# Reading the interface of a minibinder, one substitution at a time

The starting design is a helical minibinder of 72 residues, modelled against a phosphotyrosine protein phosphatase I domain-containing protein from Actinomycetes.

Target: MTSTTTTAPTVLFVCVHNAGRSQIAAGFLDALAGDRVEVLSAGSEPKDRINTVAVEAMAEHGIDITAAVPRILTTDAVRASDAVITMGCGDACPIFPGKRYEDWELEDPAGQGIEAVRRIRDDIEERIAALFVELVPAEASEFSATIGSVAHEALGAHGFTRFEQLTRVSPAALLRIHGVGPKAVDILTEELTARSLAFAS

Starting design: QSALDLFLEKHPEIFAEPETKEAFTKELSKDKYAEEYLKELEKIIKEKKGVSNAEMVRILFVKLQKLKEENQ

Predicted structure:
């Protein structure tokens, strides 16, 4: 089996609790990237368990983060990373040479109901799509031209170019993308089925 | 003595950690816009109040990386 010899970049997401924001970000990036990006997350003051409302919100997009365990931010995790995205970690995140740092101003989902968490999730999803297309070189799409040029461009702008990515999200995740409609999703479903693949349930 | 060295020496409480100094040095060394970037960073230091030194370092570094991207 021939694999890409390029070492995948490592991205670290940091929030206070590692139970909401950083876990949502990690889930989306892992779904888009697969093995093309190594994804880590941590918290400056981690909770005992993942935010269950965040789990519910991610499941709506077919992304399963139920196994995620909040963990303490370490200096070693920062050193191992190529990019560090902070989401309200306070003073805990050191600056090391040769790394990309970004700070995302995001609402804290802790203690909020599903409607608020959906808004936070959707904000993170947009930022993750932008980050992914910056980190991973553009590739020719595997998808049939019959989905239409608008859907093709919209999917590519959000980082979707491979059938394997579709197996890690639900149709709902695609239907949120402006320019991607039910007809495009129906065609993609047929193409997945022809390949013995399926959207995440 | 470079503009970067003077900037770092002017703000020793912010740039106390050697690794932090190295990070800024790597980003600014041989950059033809370095003095412009340093002026922008100085403005942030003067404008932001009530911010810890560690948080200031992070704010400055993120801003520096954004400024460099804008000139790519």
């Amino acid at each position: 089996m021939t694999s890409t010899t390029t070492t995948a970049p490592t991205v670290l997401f940091v929030c206070v609790h590692n139970a909401g924001r950083s876990q949502i970000a990690a889930g989306f990036l892992d779904a888009l990237a697969g093995d093309r990006v190594e994804v880590l997350s941590a918290g400056s003051e981690p909770k005992d368990r993942i935010n269950t409302v965040a789990v519910e919100a991610m499941a709506e997009h077919g992304i399963d983060i139920t196994a995620a365990v909040p963990r303490i931010l370490t200096t070693d995790a920062v050193r191992a990373s190529d990019a560090v995205i902070t989401m309200g970690c306070g003073d805990a995140c050191p600056i090391f040479p040769g790394k990309r740092y970004e700070d995302w101003e995001l609402e804290d989902p802790a203690g909020q109901g599903i409607e608020a968490v959906r808004r936070i999730r959707d904000d993170i999803e947009e930022r993750i799509a932008a980050l992914f297309v910056e980190l991973v070189p553009a590739e020719a799409s595997e998808f049939s031209a019959t989905i239409g040029s608008v859907a093709h461009e919209a999917l590519g702008a959000h980082g979707f170019t491979r059938f394997e990515q579709l197996t890690r999200v639900s149709p709902a995740a695609l239907l949120r993308i402006h320019g991607v409609g039910p007809k495009a999703v129906d065609i993609l479903t047929e193409e997945l089925t022809a390949r013995s693949l399926a959207f995440a349930s | 003595q470079s503009a970067l060295d003077l900037f770092l020496e002017k703000h020793p409480e912010i740039f106390a950690e050697p690794e932090t100094k190295e990070a800024f040095t790597k980003e600014l060394s041989k950059d033809k816009y370095a003095e412009e970037y340093l002026k922008e960073l100085e403005k942030i230091i003067k404008e932001k109040k009530g911010v810890s030194n560690a948080e200031m370092v992070r704010i400055l570094f993120v801003k520096l990386q954004k400024l460099k991207e804008e000139n790519q």

The binder's fourth helix lies across a target loop and the strand that follows it, from Gly90 to Glu102. Its second helix rests against Phe96 and Pro97 of that loop, and binder Ser52 hydrogen-bonds to target Asp91. All structures and binding changes described here are computed predictions, not laboratory observations. Each mutant is made from the running best, initially the starting design, and compared with it.

## The face of helix 4

Phe61Met replaces a binder ring that lies against target Ile95 and Tyr101. The mutant is predicted to bind far worse. It has no reliable modelled position on the target, so its contacts are unknown. In this setting, a flexible chain may fail to supply the support that the rigid ring gives.

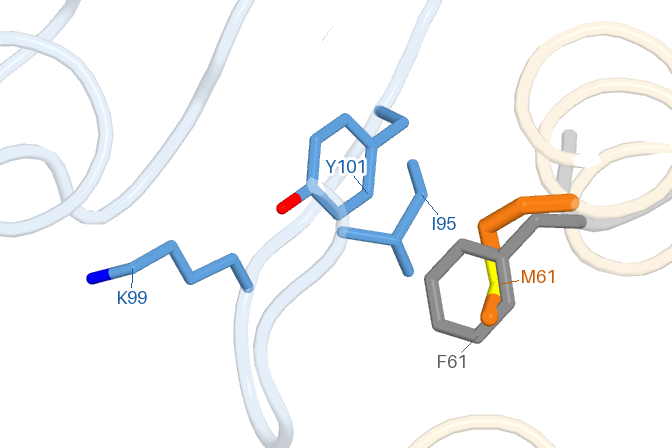
Phe61Met, with the old side chain in gray, the new one in orange, and target Ile95, Lys99 and Tyr101 in blue. Only one of the repeated predictions is pictured each time, with dashes for its possible hydrogen bonds; the text goes by what most predictions agree on, which may be fewer bonds.

Glu55Asn removes a negative charge from the binder close to another on target Asp91. Computed binding goes down, and the mutant's placement is uncertain. Any relief of repulsion seems to be outweighed, perhaps because asparagine has less reach and suits a helix less well than glutamate.

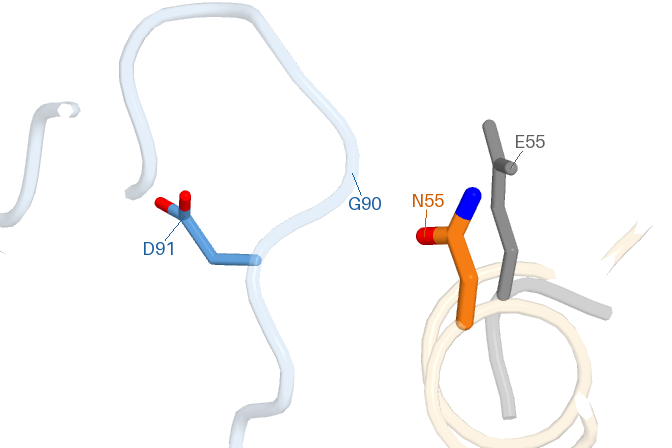
Glu55Asn beside target Gly90 and Asp91.

Binder Val62 sits against Tyr101 and Glu102 of the target strand, and Val62Asn makes it polar with little change in size. This is computed to be strongly unfavorable. No dependable complex emerges, but a plausible cost is burying an amide without hydrogen-bond partners where a compact hydrocarbon fits.

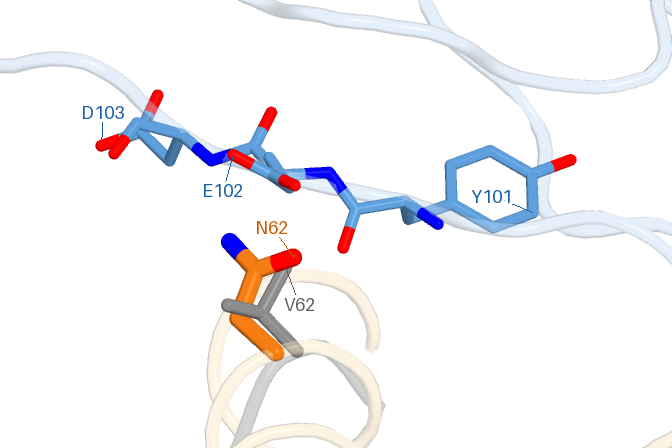
Val62Asn laid onto the earlier design's pose, with target Tyr101, Glu102 and Asp103.

Ala54Asn enlarges a binder side chain whose methyl group touches target Asp91. The substitution is expected to reduce affinity. How the mutant would sit is unclear, though the approach to the loop may be too close for the larger group.

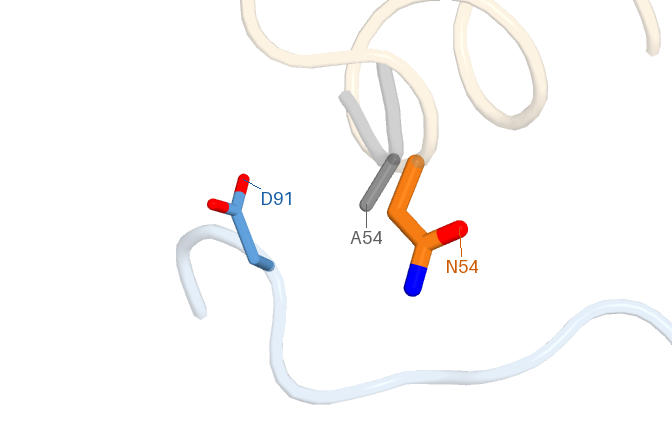
Ala54Asn superimposed on the earlier design's pose, next to target Asp91.

Binder Gln65 hydrogen-bonds to the backbone of target Lys99 and Tyr101 and leans on target Arg100. With Gln65His, computed binding drops steeply, and no trustworthy arrangement is found. Histidine can form hydrogen bonds too, but its ring probably cannot match the way glutamine's amide presents a donor and an acceptor to a backbone.

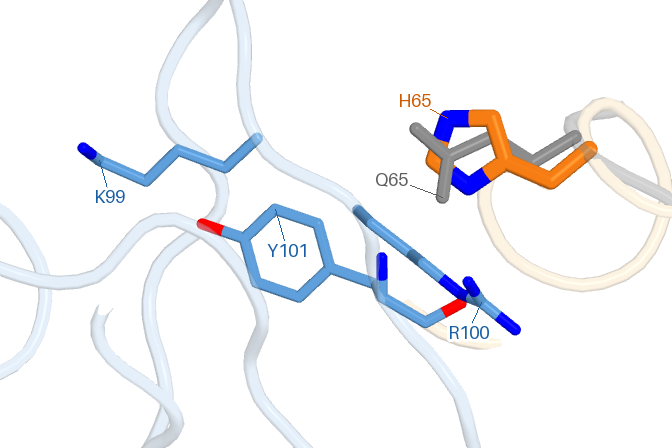
Gln65His laid onto the earlier design's pose, with target Lys99, Arg100 and Tyr101.

## Helix 2 and the target loop

Thr25Ile puts a larger, nonpolar side chain at a binder position that has no steady contact with the target. The mutant is predicted to bind worse and cannot be placed with confidence. The contacts do not explain this result.

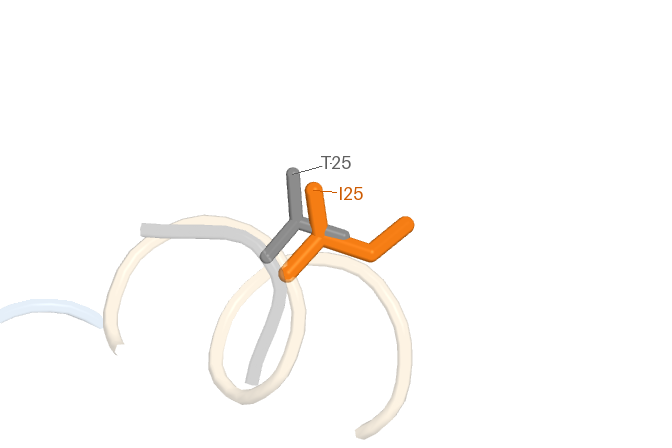
Thr25Ile overlaid on the earlier design's pose, with no target residue near enough to draw.

Glu22Phe brings an aromatic ring to the spot where the binder's glutamate meets target Pro97. The modelled interface deteriorates sharply, leaving the binding mode unresolved. Aromatic rings often stack well on proline, but this one may be too bulky, or too exposed to water.

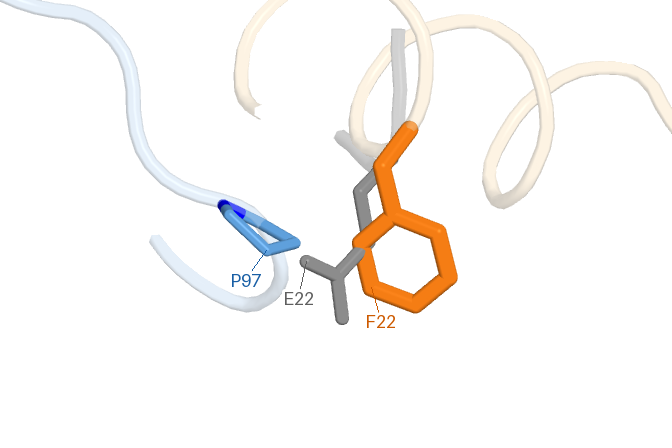
Glu22Phe next to target Pro97.

Glu19Lys reverses the charge of a binder residue that rests on target Phe96. A large loss of affinity is predicted. Without a reliable structure the cause is tentative, but target Arg79 is nearby and would be expected to favor an acid over another positive charge.

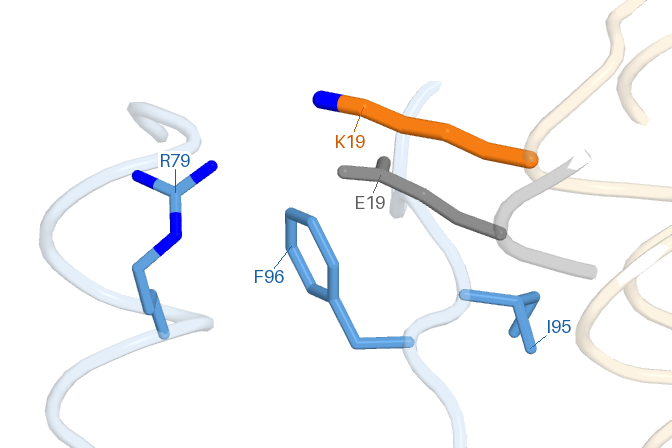
Glu19Lys with target Arg79, Ile95 and Phe96.

## Around target Ile95 and Phe96

On binder helix 4, Val57 presses against target Ile95, and Val57Ala trims it to a methyl group. Computed binding goes up, and this mutant becomes the running best. The alanine only grazes Ile95, and binder Arg58 loses its hydrogen bond to the backbone of target Gly90, so the contacts alone do not account for the gain. Alanine favors helices more than valine does, and its small size may also let the helix settle more comfortably.

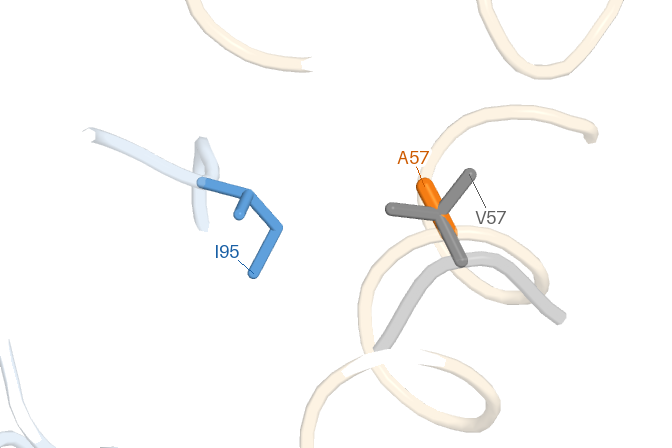
Val57Ala beside target Ile95.

In the design carrying Ala57, binder Glu19 forms a salt bridge with target Arg79 as well as touching target Phe96. Glu19Met swaps it for an uncharged chain of similar length. The change is computed to be highly unfavorable, and no credible pose results. Since both lysine and methionine fare badly here, the negative charge itself probably matters, beyond any packing against the ring.

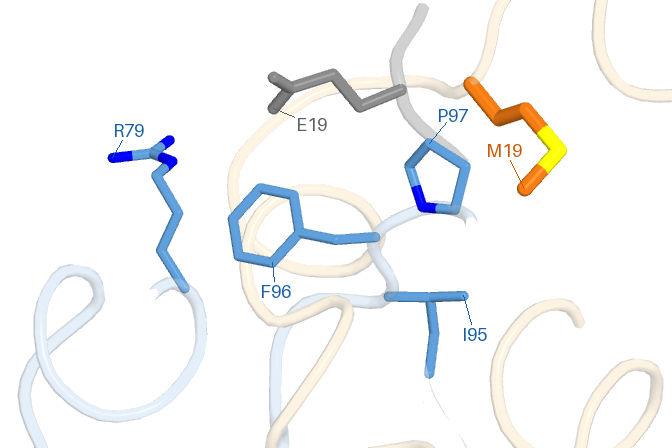
Glu19Met laid onto the earlier design's pose, with target Arg79, Ile95, Phe96 and Pro97.

## Charged side chains on helix 4

Binder Glu69 lies between opposite charges on the target, bridging to Arg100 while sitting close to Glu134. Glu69Lys reverses its sign. The mutant is predicted to bind better, making Val57Ala/Glu69Lys the running best. The lysine pairs with Glu134 and now has Arg100 as its like-charged neighbor. Further back along the helix, binder Arg58 regains its backbone hydrogen bond to target Gly90 and settles against that residue. One salt bridge has been traded for another, so the benefit may come from better pairing geometry or from a small shift in how the helix sits.

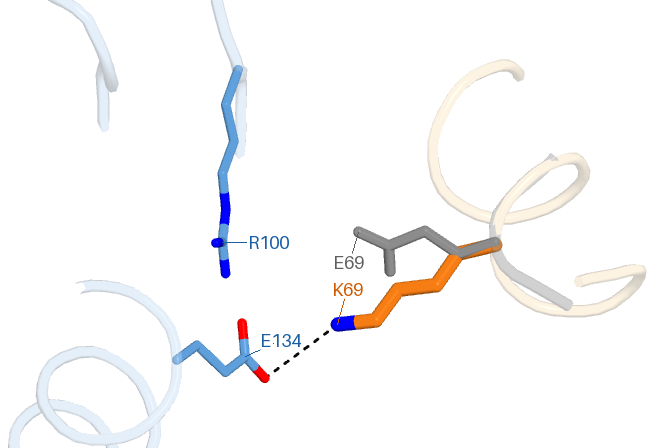
Glu69Lys with target Arg100 and Glu134.

Binder Arg58 now hydrogen-bonds to target Thr86 and the Gly90 backbone, forms a salt bridge with target Asp103, and lies along target Ile95. Arg58Val substitutes a short, branched hydrocarbon. Computed binding falls a long way. Valine touches target Thr86, Cys93 and Ile95 but makes none of the polar links, and the bridge from binder Glu19 to target Arg79 is among the contacts lost elsewhere. Nonpolar contact alone apparently cannot replace a side chain that combines reach, charge and hydrogen bonding.

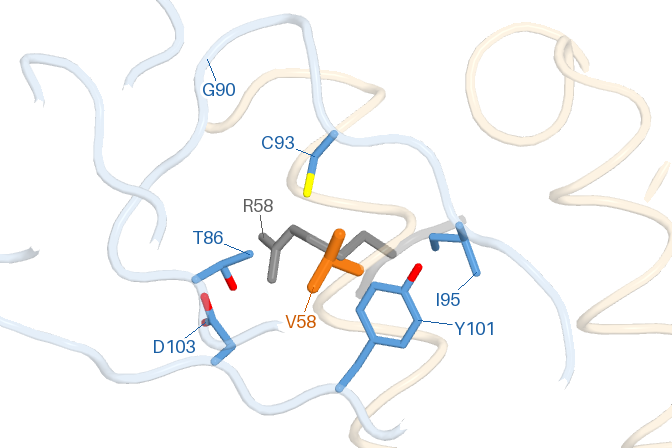
Arg58Val among target Thr86, Gly90, Cys93, Ile95, Tyr101 and Asp103.

## Where helix 4 spans loop and strand

Phe61Met is now made in the binder carrying Ala57 and Lys69, where the ring still meets target Ile95 and Tyr101. The modelled interface improves, and Val57Ala/Phe61Met/Glu69Lys becomes the running best. Methionine keeps both partners. Elsewhere, binder Ala23, Ser52 and Val62 gain packing against target Phe96, Asp91 and Asp103, respectively, while binder Arg58 eases away from target Gly90.

The same substitution is predicted to be very damaging in the starting design, so its effect depends on the surrounding sequence. Position 57 is one helical turn away, and alanine there may leave methionine room to fit, but no mutant separates its influence from that of Lys69.

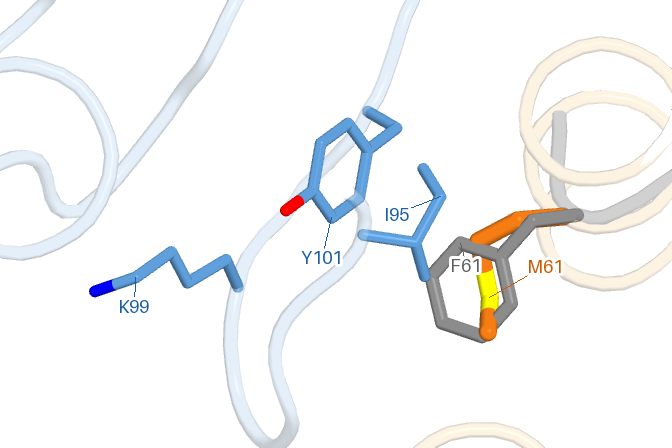
Phe61Met with target Ile95, Lys99 and Tyr101.

Glu55Asn is applied to this running best, in which binder Glu55 lies against target Gly90 and Asp91. It is expected to reduce affinity greatly. The asparagine hydrogen-bonds to the Gly90 backbone and binder Ala54 reaches target Ala92, but binder Ser52 loses both its hydrogen bond and its packing with Asp91. The shorter residue may shift the start of the helix against the loop, so that the new bond costs more than it returns. In both backgrounds the predictions prefer glutamate, despite the neighboring acid.

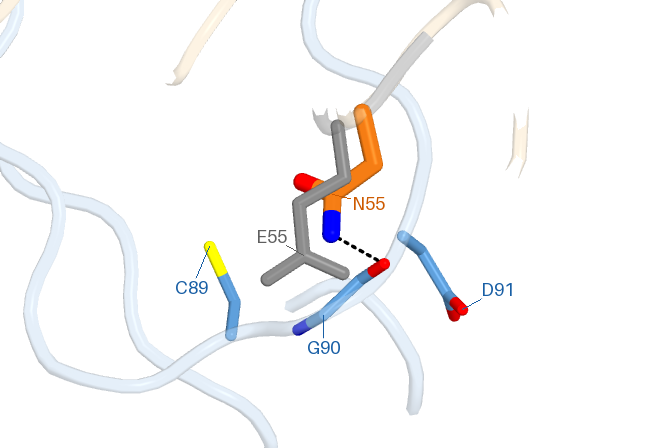
Glu55Asn with target Cys89, Gly90 and Asp91.

Val62Tyr places a large aromatic group where the binder's valine nestles against target Tyr101, Glu102 and Asp103. The mutant is predicted to bind much worse. Tyrosine keeps contact with the two acids but loses Tyr101, and binder Thr20 parts from target Ile95. Taken with the asparagine result, this suggests a site that needs a side chain both compact and nonpolar.

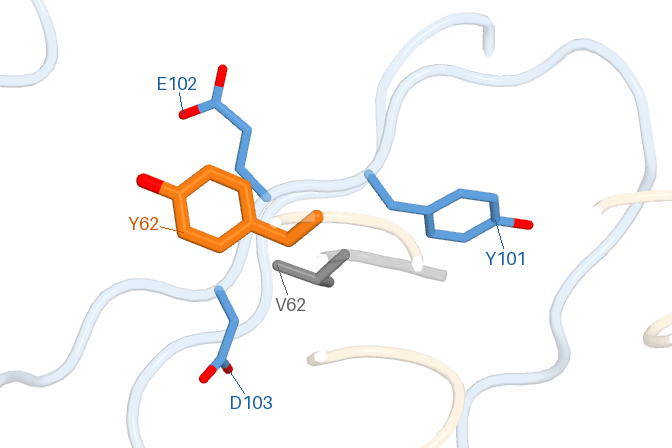
Val62Tyr against target Tyr101, Glu102 and Asp103.

## The whole interface

The best design overall is Val57Ala/Phe61Met/Glu69Lys. It is predicted to bind far better than the starting design, and its interface is modelled with confidence.

Final design: QSALDLFLEKHPEIFAEPETKEAFTKELSKDKYAEEYLKELEKIIKEKKGVSNAEMARILMVKLQKLKKENQ

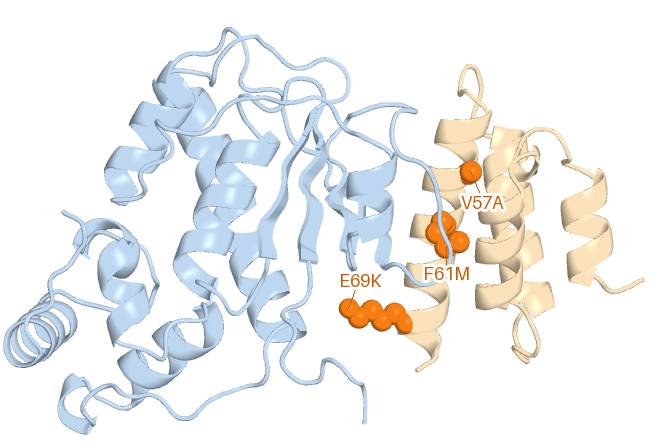
The final complex, with the target in pale blue, the binder in pale orange, and the side chains changed by Val57Ala/Phe61Met/Glu69Lys as orange spheres.

Against this target, the predictions favor a helix that covers target Ile95 and Tyr101 with nonpolar side chains and flanks them with polar anchors. Binder Arg58 supplies a long, positive side chain for target Thr86 and Asp103, and binder Gln65 supplies an amide for the target backbone. The preferred nonpolar set on the binder is a small alanine at 57, a compact valine at 62, and methionine at 61, the last favored only in the design that already has Ala57 and Lys69. Around this center, binder Glu19 complements target Arg79, binder Lys69 pairs with target Glu134, and binder Ser52 hydrogen-bonds to target Asp91.

The predictions argue against removing the binder's charge at 19 or 58, putting asparagine at 54, 55 or 62, and introducing rings at 22, 62 or 65. They also favor keeping threonine over isoleucine at 25, even though that position makes no steady contact with the target.